Interviewer: The target is a plasmid stabilization system protein, with this sequence: MAYKFTFTRRFQKHFKTLTAHEKNQLMKKLELLSQNPTHPSLRTKHIQGTDRLYECSVNMDIRIIWYYEGNTMIILVDVGHHDILKQF

The starting binder is a nanobody of 123 residues: EVKLVESGGGLVQPGGSLRLSCAASGGTFNLDIMGWYRQTPGKQRDLVADINMFGNTYYGDSVKGRFTISRDNTKNTVYLQMNSLKPEDTAVYYCARNEGVIWGGGLSEPKYWGQGTQVTVSS

Predicted starting complex, target first:
């Protein structure tokens, strides 16, 4: 069963700054994340020092920050170059 | 501010075709579910078709095989190609938009609606 997504305002703001190529890569990874958050190509990791935040990879540079909300939803918190992890 | 503007409605003969367009502004169009609903007087709005952020589509049984929904993320526009039109397709057609992805059993009503465009199929 695929997860539903909710996008935070922070995610939406940073999404707009991505290039067209980066947006295409992100959409493919988001589809995979909705279907299988633990898929090896996502490189999903719990973010140490946080209660429930996870990261996964779009490519070598870009990360998605997210968390589970119940059994059916994923909250997409942020997207951007891996430096965004310093804020968490 | 989110706005939705429909166009392309009109009068056609049975068996004819129309293409509806919905121009969306505001928000992050690429991330939203877009859809078309229709309403006849005295009835609730019925889902005709929707399309999610990944391009996956859903169609109501009465239009499956005859109607095609599509989106153009570079123009922030969603389309409904309506072929083989029947008198039963006569209705006001509304463009609809919901923020976020509701998939596989969504219970949410669309958050934003256009003003509607009339489609009339009559001989």
């Amino acid at each position: 069963m695929a997860y539903k997504f909710t996008f935070t305002r922070r995610f939406q703001k940073h999404f707009k700054t991505l290039t067209a190529h980066e947006k295409n890569q992100l959409m493919k990874k988001l589809e995979l994340l909705s279907q299988n958050p633990t898929h090896p190509s996502l490189r999903t990791k719990h973010i140490q020092g946080t209660d429930r935040l996870y990261e996964c990879s779009v490519n070598m540079d870009i990360r998605i920050i997210w968390y589970y909300e119940g059994n059916t939803m994923i909250i997409l918190v942020d997207v951007g170059h891996h430096d965004i992890l310093k804020q968490f | 501010e989110v706005k939705l503007v429909e166009s392309g409605g009109g009068l056609v003969q049975p068996g004819g075709s129309l293409r509806l367009s919905c121009a969306a502004s505001g928000g992050t169009f690429n991330l939203d579910i877009m859809g078309w609903y229709r309403q006849t007087p005295g009835k609730q709005r019925d889902l005709v078709a929707d399309i999610n952020m990944f391009g996956n589509t859903y169609y109501g049984d009465s239009v499956k095989g005859r109607f095609t929904i599509s989106r153009d993320n570079t123009k922030n526009t969603v389309y409904l190609q309506m072929n083989s039109l029947k008198p039963e397709d006569t209705a006001v057609y509304y463009c609809a938009r919901n923020e976020g992805v509701i998939w596989g059993g969504g219970l949410s009503e669309p958050k934003y609606w256009g003003q509607g465009t009339q489609v009339t199929v009559s001989s």

What does the site look like?

Designer: The target's helices contribute Phe11, Gln12, Phe15, Lys16, Lys23, Asn24, Met27, Leu30, Glu31 and Ser34. Its strands contribute Lys4, Phe5, Thr6, Phe7 and Met73. Numbering runs sequentially along each chain, with no antibody scheme. Every structure and binding effect discussed here is computed rather than measured. Each variant is compared with the reference, the best design so far, which is initially the starting binder.

Interviewer: If the binder carries isoleucine in place of Phe54, in CDR2, does predicted binding get stronger?

Designer: The starting binder has no reliable placement on the target, so Phe54's contacts are unknown. Predicted binding weakens. The variant cannot be placed either, leaving no structural explanation.

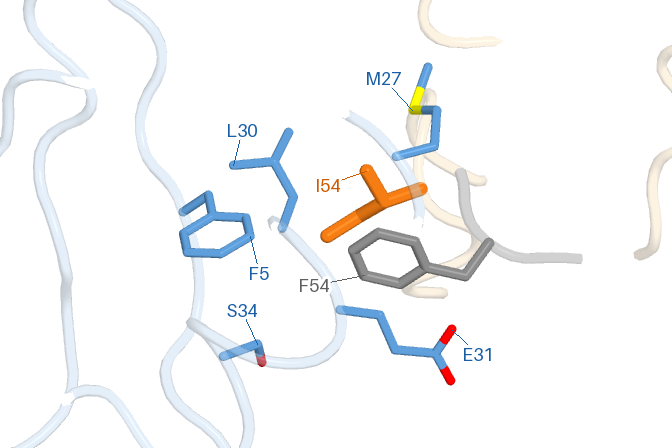
Isoleucine (orange) in place of Phe54 (gray), with target Phe5, Met27, Leu30, Glu31 and Ser34 in blue. Each close-up shows one of several predicted models, with close polar atoms joined by dashes; the description keeps to bonds found in a majority of the models.

Interviewer: Might a CDR1 and CDR3 variant, with aspartate in place of Leu31 and threonine in place of Gly106, bind more poorly?

Designer: Yes, poorer binding is expected. Without dependable contacts before or after, neither mutation can be singled out.

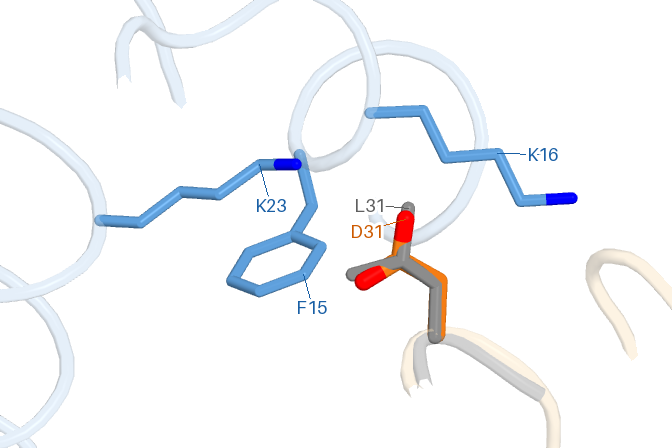
Aspartate in place of Leu31, with target Phe15, Lys16 and Lys23, the old binder overlaid on the new pose.

Interviewer: With asparagine in place of Thr28 and arginine in place of Phe54, does binding go down?

Designer: Yes, in the prediction it goes down. The placement is still uncertain, and the starting binder remains the reference.

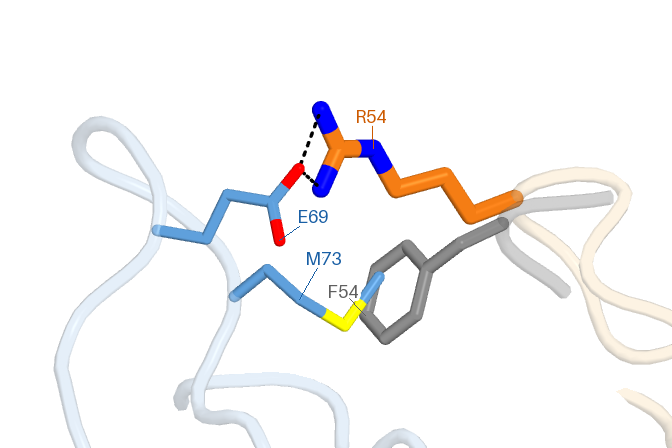
Arginine in place of Phe54, with target Glu69 and Met73, the old binder overlaid on the new pose.

Interviewer: Should arginine in place of Asn56 and alanine in place of Ile102 go into affinity maturation?

Designer: Yes, the pair greatly boosts predicted binding, and this variant becomes the reference. The binder now has a well-defined placement. Its Arg56, in CDR2, forms a salt bridge with target Glu31, while Ala102, in CDR3, makes no consistent contact. The gain could come from the charge pair, from removing an awkward isoleucine, or from both.

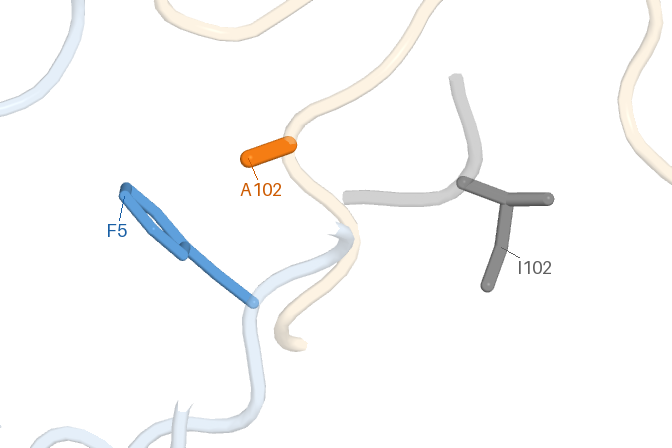
Alanine in place of Ile102, with target Phe5, the old binder overlaid on the new pose.

Interviewer: Arg56 has that salt bridge, and binder Gly100 grazes target Phe5, Thr6 and Phe7. Does asparagine in place of Arg56, with tyrosine in place of Gly100, improve binding?

Designer: No, predicted binding is far worse, and the placement becomes uncertain again. Asparagine lacks the charge for a salt bridge, and tyrosine may crowd the target strand.

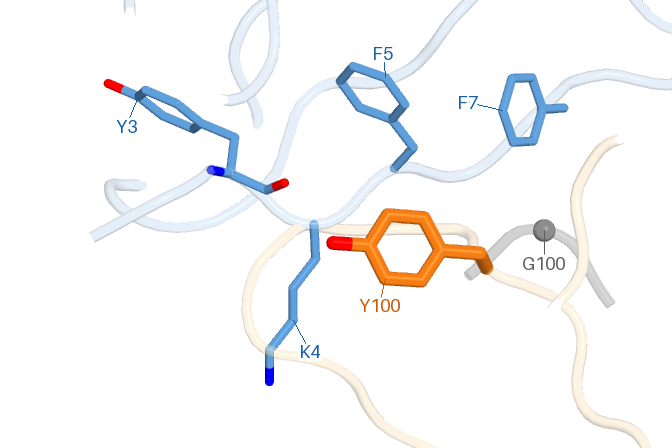
Tyrosine in place of Gly100, overlaid on the earlier pose, with target Tyr3, Lys4, Phe5 and Phe7.

Interviewer: Binder Leu31 rests against target Phe7, Phe11 and Phe15. With glycine in place of Leu31 and serine in place of Arg56, would binding strengthen?

Designer: No, it is predicted to weaken sharply, with no settled placement. Glycine would leave that aromatic cluster uncovered, which is plausibly costly, but the arginine disappears at the same time.

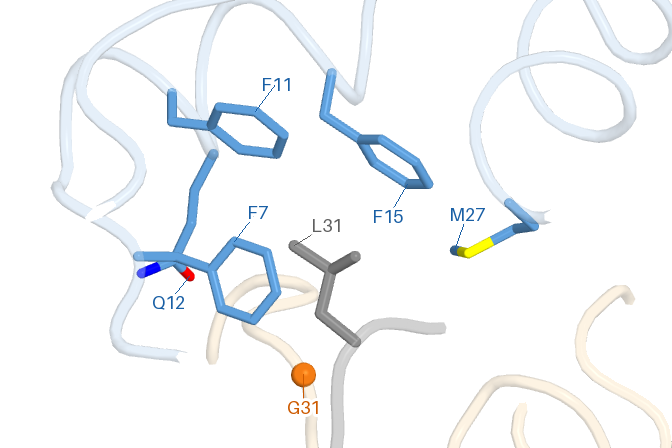
Glycine in place of Leu31, overlaid on the earlier pose, with target Phe7, Phe11, Phe15 and Met27.

Interviewer: Binder Phe54 lies against target Met27, Leu30 and Glu31. Might asparagine in place of Phe54, with tyrosine in place of Arg56, bind more poorly?

Designer: Yes, much poorer binding is expected, and no trustworthy contacts emerge. Losing a hydrophobic contact with the helix, the salt bridge, or both could account for it.

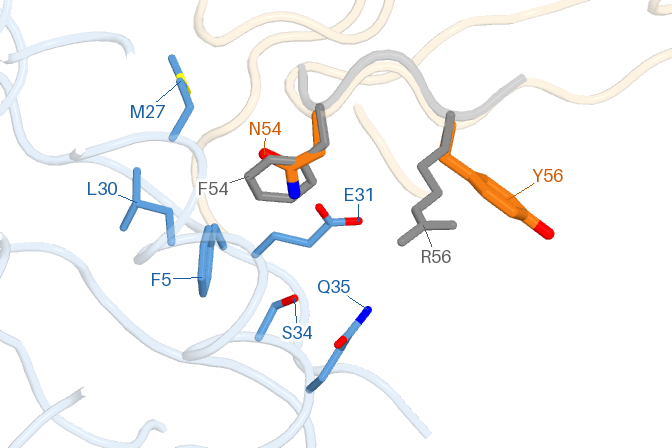
Asparagine in place of Phe54 and tyrosine in place of Arg56, overlaid on the earlier pose, with target Met27, Leu30 and Glu31.

Interviewer: Binder Ala102 has no regular partner. With methionine in place of Ala102, does binding go down?

Designer: No, computed binding stays about level, and the reference keeps alanine. Methionine only brushes target Lys4, so its extra length seems to bury little.

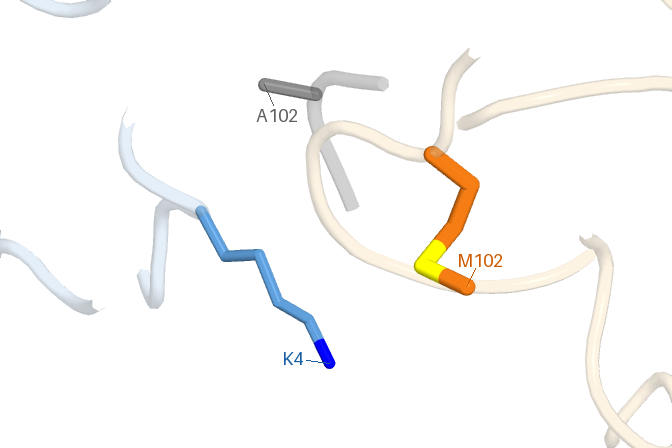
Methionine in place of Ala102, with target Lys4, the old binder overlaid on the new pose.

Interviewer: Consider isoleucine in place of Leu31, on the target's phenylalanine cluster, with serine in place of Ala102. Should these be carried forward?

Designer: Yes, they raise predicted binding, and this is the new reference. Ile31 keeps all three phenylalanines and adds target Met27. Ser102 sits against target Phe5, with a backbone-to-backbone hydrogen bond and a further hydrogen bond to that residue's backbone. Better packing and firmer strand pairing are both plausible causes.

Elsewhere, the backbone of binder Gly27 bonds to target Lys23, and binder Asn30 and Met53 reach target Met27 and Leu30, respectively. Binder Thr28 loses its hydrogen bond to target Gln12, Phe54 leaves target Met27, and Arg56 loses its salt bridge, which therefore appears dispensable here.

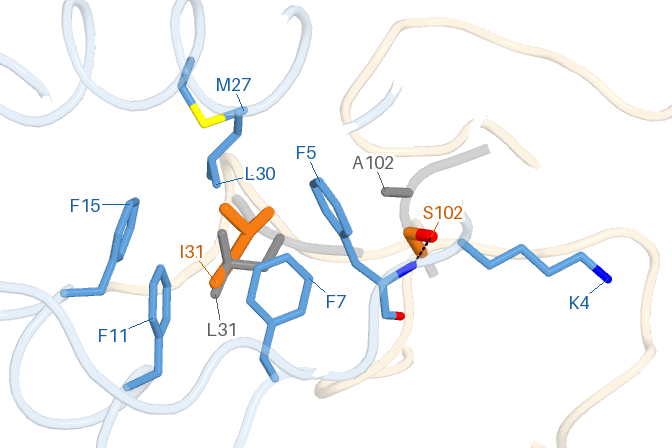
Isoleucine in place of Leu31 and serine in place of Ala102, with target Phe5, Phe7, Phe11, Phe15 and Met27.

Interviewer: Binder Asn30, in CDR1, touches target Phe15 and Met27. Does methionine in place of Asn30 improve binding?

Designer: Yes, predicted binding improves, and the variant becomes the reference. Met30 keeps both partners and adds target Lys23. A long nonpolar side chain probably suits the ring, the methionine and the lysine's hydrocarbon stem better than a short amide does. The gain comes despite losing the Gly27 hydrogen bond and a contact between binder Phe54 and target Ser34.

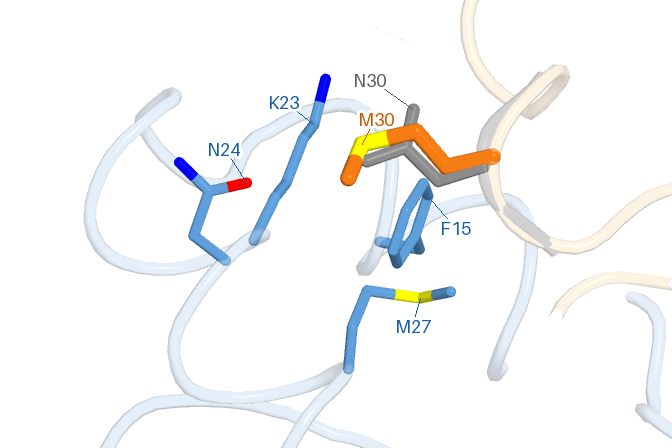
Methionine in place of Asn30, with target Phe15, Lys23, Asn24 and Met27.

Interviewer: Binder Thr28 leans on target Lys16, and binder Glu99 just reaches target Gln12. With tyrosine in place of Thr28 and leucine in place of Glu99, would binding get stronger?

Designer: No, modelled binding weakens greatly. Tyr28 contacts target Gln12 and Lys16, Leu99 finds no stable partner, and binder Ile31 loses target Met27. The larger ring may displace CDR1, or leucine may unsettle CDR3; the pair leaves this open.

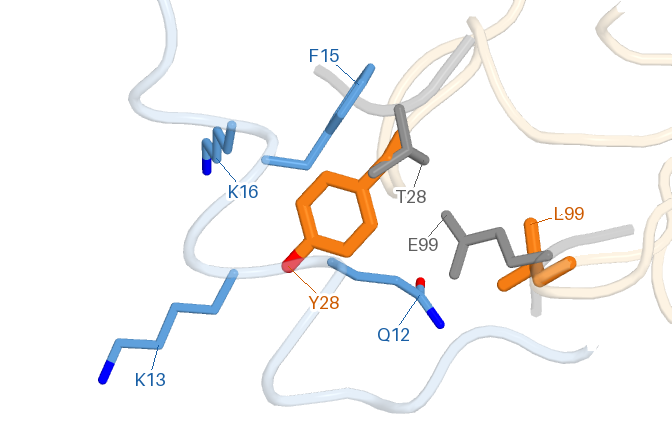
Tyrosine in place of Thr28 and leucine in place of Glu99, with target Gln12, Lys13, Phe15 and Lys16.

Interviewer: Binder Ile31 now contacts target Phe7, Phe15 and Met27, and Gly100 pairs its backbone with that of target Phe7. Might leucine in place of Ile31, with asparagine in place of Gly100, bind more poorly?

Designer: Yes, far poorer binding is expected. Leu31 covers target Phe7, Phe11 and Phe15 but misses Met27. Asn100 keeps the backbone bond and adds a hydrogen bond to target Gln12. That addition apparently cannot offset the altered packing or the loss of glycine's conformational freedom.

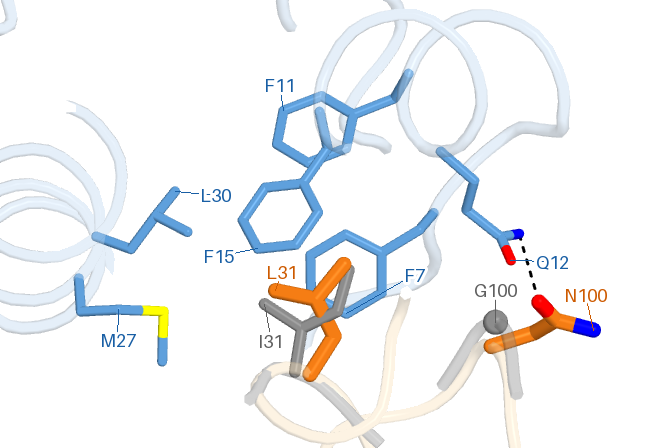
Leucine in place of Ile31 and asparagine in place of Gly100, with target Phe7, Phe11, Gln12, Phe15 and Met27.

Interviewer: Binder Phe54 currently meets target Phe5, Leu30 and Glu31. With tyrosine in place of Phe54 and tryptophan in place of the strand-paired Gly100, does binding go down?

Designer: Yes, predicted binding falls steeply, and the binder cannot be reliably placed. Tryptophan may be too bulky beside the strand, though tyrosine's hydroxyl could also contribute.

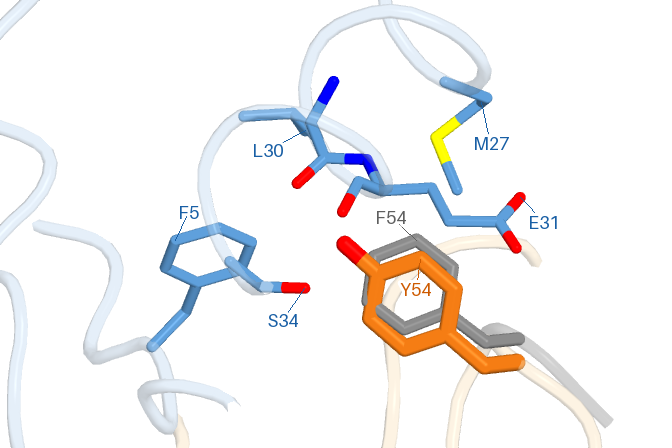
Tyrosine in place of Phe54, with target Phe5, Met27, Leu30, Glu31 and Ser34.

Interviewer: Binder Met30 spans target Phe15, Lys23 and Met27. Should serine in place of Met30 go into affinity maturation?

Designer: No, it severely undermines predicted binding. Serine only skims target Phe15 and Met27, probably being too short and polar for this patch. Binder Thr28 gains target Gln12 and Phe15, and Ile31 also reaches that glutamine, but binder Met53 and Trp103 lose target Leu30 and Met73, respectively. The wider interface seems to shift.

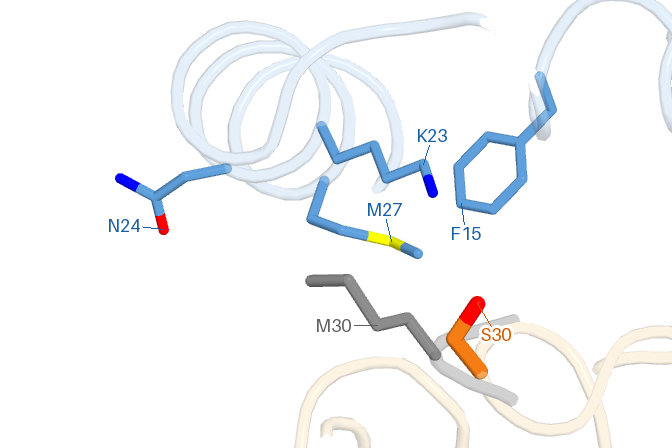
Serine in place of Met30, with target Phe15, Lys23, Asn24 and Met27.

Interviewer: Binder Ser102 hydrogen-bonds to the backbone of target Phe5. Does isoleucine in place of Ser102 improve binding?

Designer: No, it makes computed binding far worse. Isoleucine settles against target Phe7, and the bonds to target Phe5 vanish. Binder Ile31, Met53 and Trp103 lose target Met27, Leu30 and Met73, respectively. Since methionine and alanine perform alike here, size alone is an unlikely cause. Isoleucine lacks the hydroxyl, and its branching near the backbone may obstruct strand pairing.

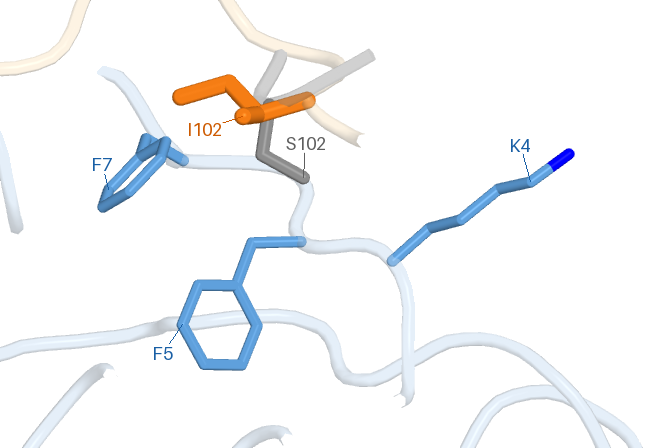
Isoleucine in place of Ser102, with target Lys4, Phe5 and Phe7.

Interviewer: Binder Gly100 has its backbone bond to target Phe7. With only phenylalanine in place of Gly100, would binding strengthen?

Designer: No, it is predicted to weaken greatly. The bond disappears, and Phe100 makes only glancing contact with target Phe5, Thr6, Phe7 and Gln12. Glycine probably allows a close approach and a loop shape that side chains disturb, which fits the tyrosine, asparagine and tryptophan variants too.

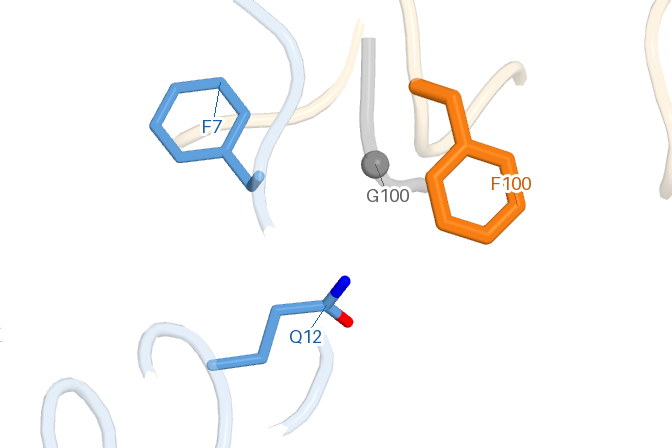
Phenylalanine in place of Gly100, with target Phe7 and Gln12.

Interviewer: Back at the patch of target Phe15, Lys23 and Met27, might aspartate in place of Met30 bind more poorly?

Designer: Yes, much poorer binding is expected. Aspartate keeps only target Phe15 and forms no salt bridge with the lysine. Binder Thr28 and Ile31 gain the same contacts as with serine, while Ile31, Met53 and Phe54 lose target Met27, Leu30 and Phe5, respectively. A short, charged side chain seems ill suited to this largely nonpolar surface.

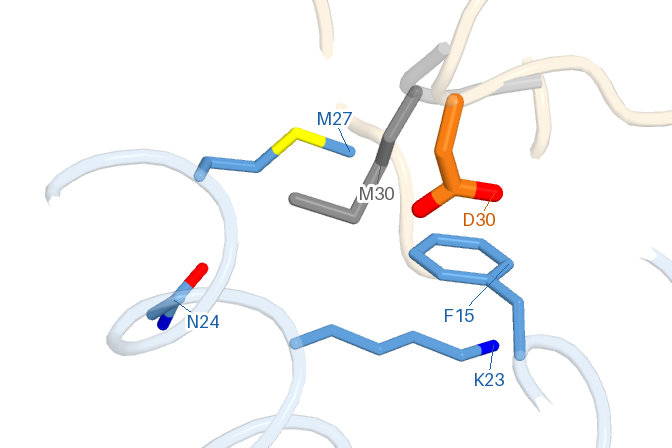
Aspartate in place of Met30, with target Phe15, Lys23, Asn24 and Met27.

Interviewer: Which design ranks best overall?

Designer: The reference carrying methionine in place of Asn30, isoleucine in place of Leu31, arginine in place of Asn56 and serine in place of Ile102. It is predicted to bind far better than the start, with a confidently modelled interface. Its sequence is: EVKLVESGGGLVQPGGSLRLSCAASGGTFMIDIMGWYRQTPGKQRDLVADINMFGRTYYGDSVKGRFTISRDNTKNTVYLQMNSLKPEDTAVYYCARNEGVSWGGGLSEPKYWGQGTQVTVSS

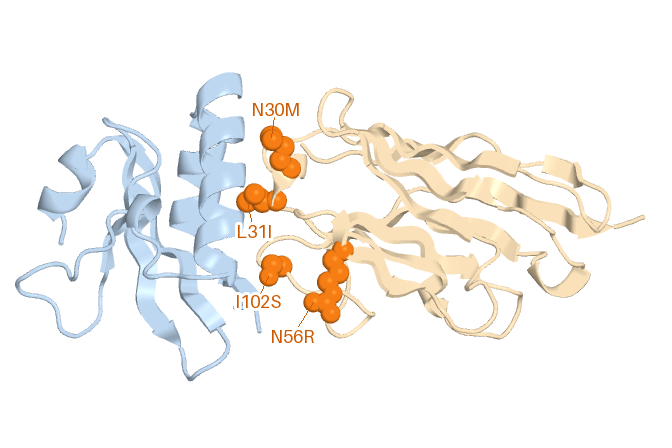
The whole final complex, with the target pale blue, the binder pale orange and side chains that differ from the start as orange spheres.

Interviewer: What does this target want from a binder?

Designer: The predictions favor hydrophobic cover for the helices together with backbone pairing along the strand. In CDR1, that means a long nonpolar residue like Met30 against target Phe15, Lys23 and Met27, and Ile31 against target Phe7, Phe15 and Met27. In CDR3, it means glycine at 100 and a small hydrogen-bonding serine at 102, paired with target Phe7 and Phe5.

Binder Met53 and Phe54 extend the cover around target Leu30, Thr28 rests on target Lys16, and Trp103 lies on target Lys4 and Met73, although their individual contributions are less clear. Arg56 stays, but its benefit is never isolated and its salt bridge does not persist.

The predictions argue against short polar or acidic residues at binder position 30, bulk at 100, and isoleucine at 102, and they favor no tested variant that replaces Phe54.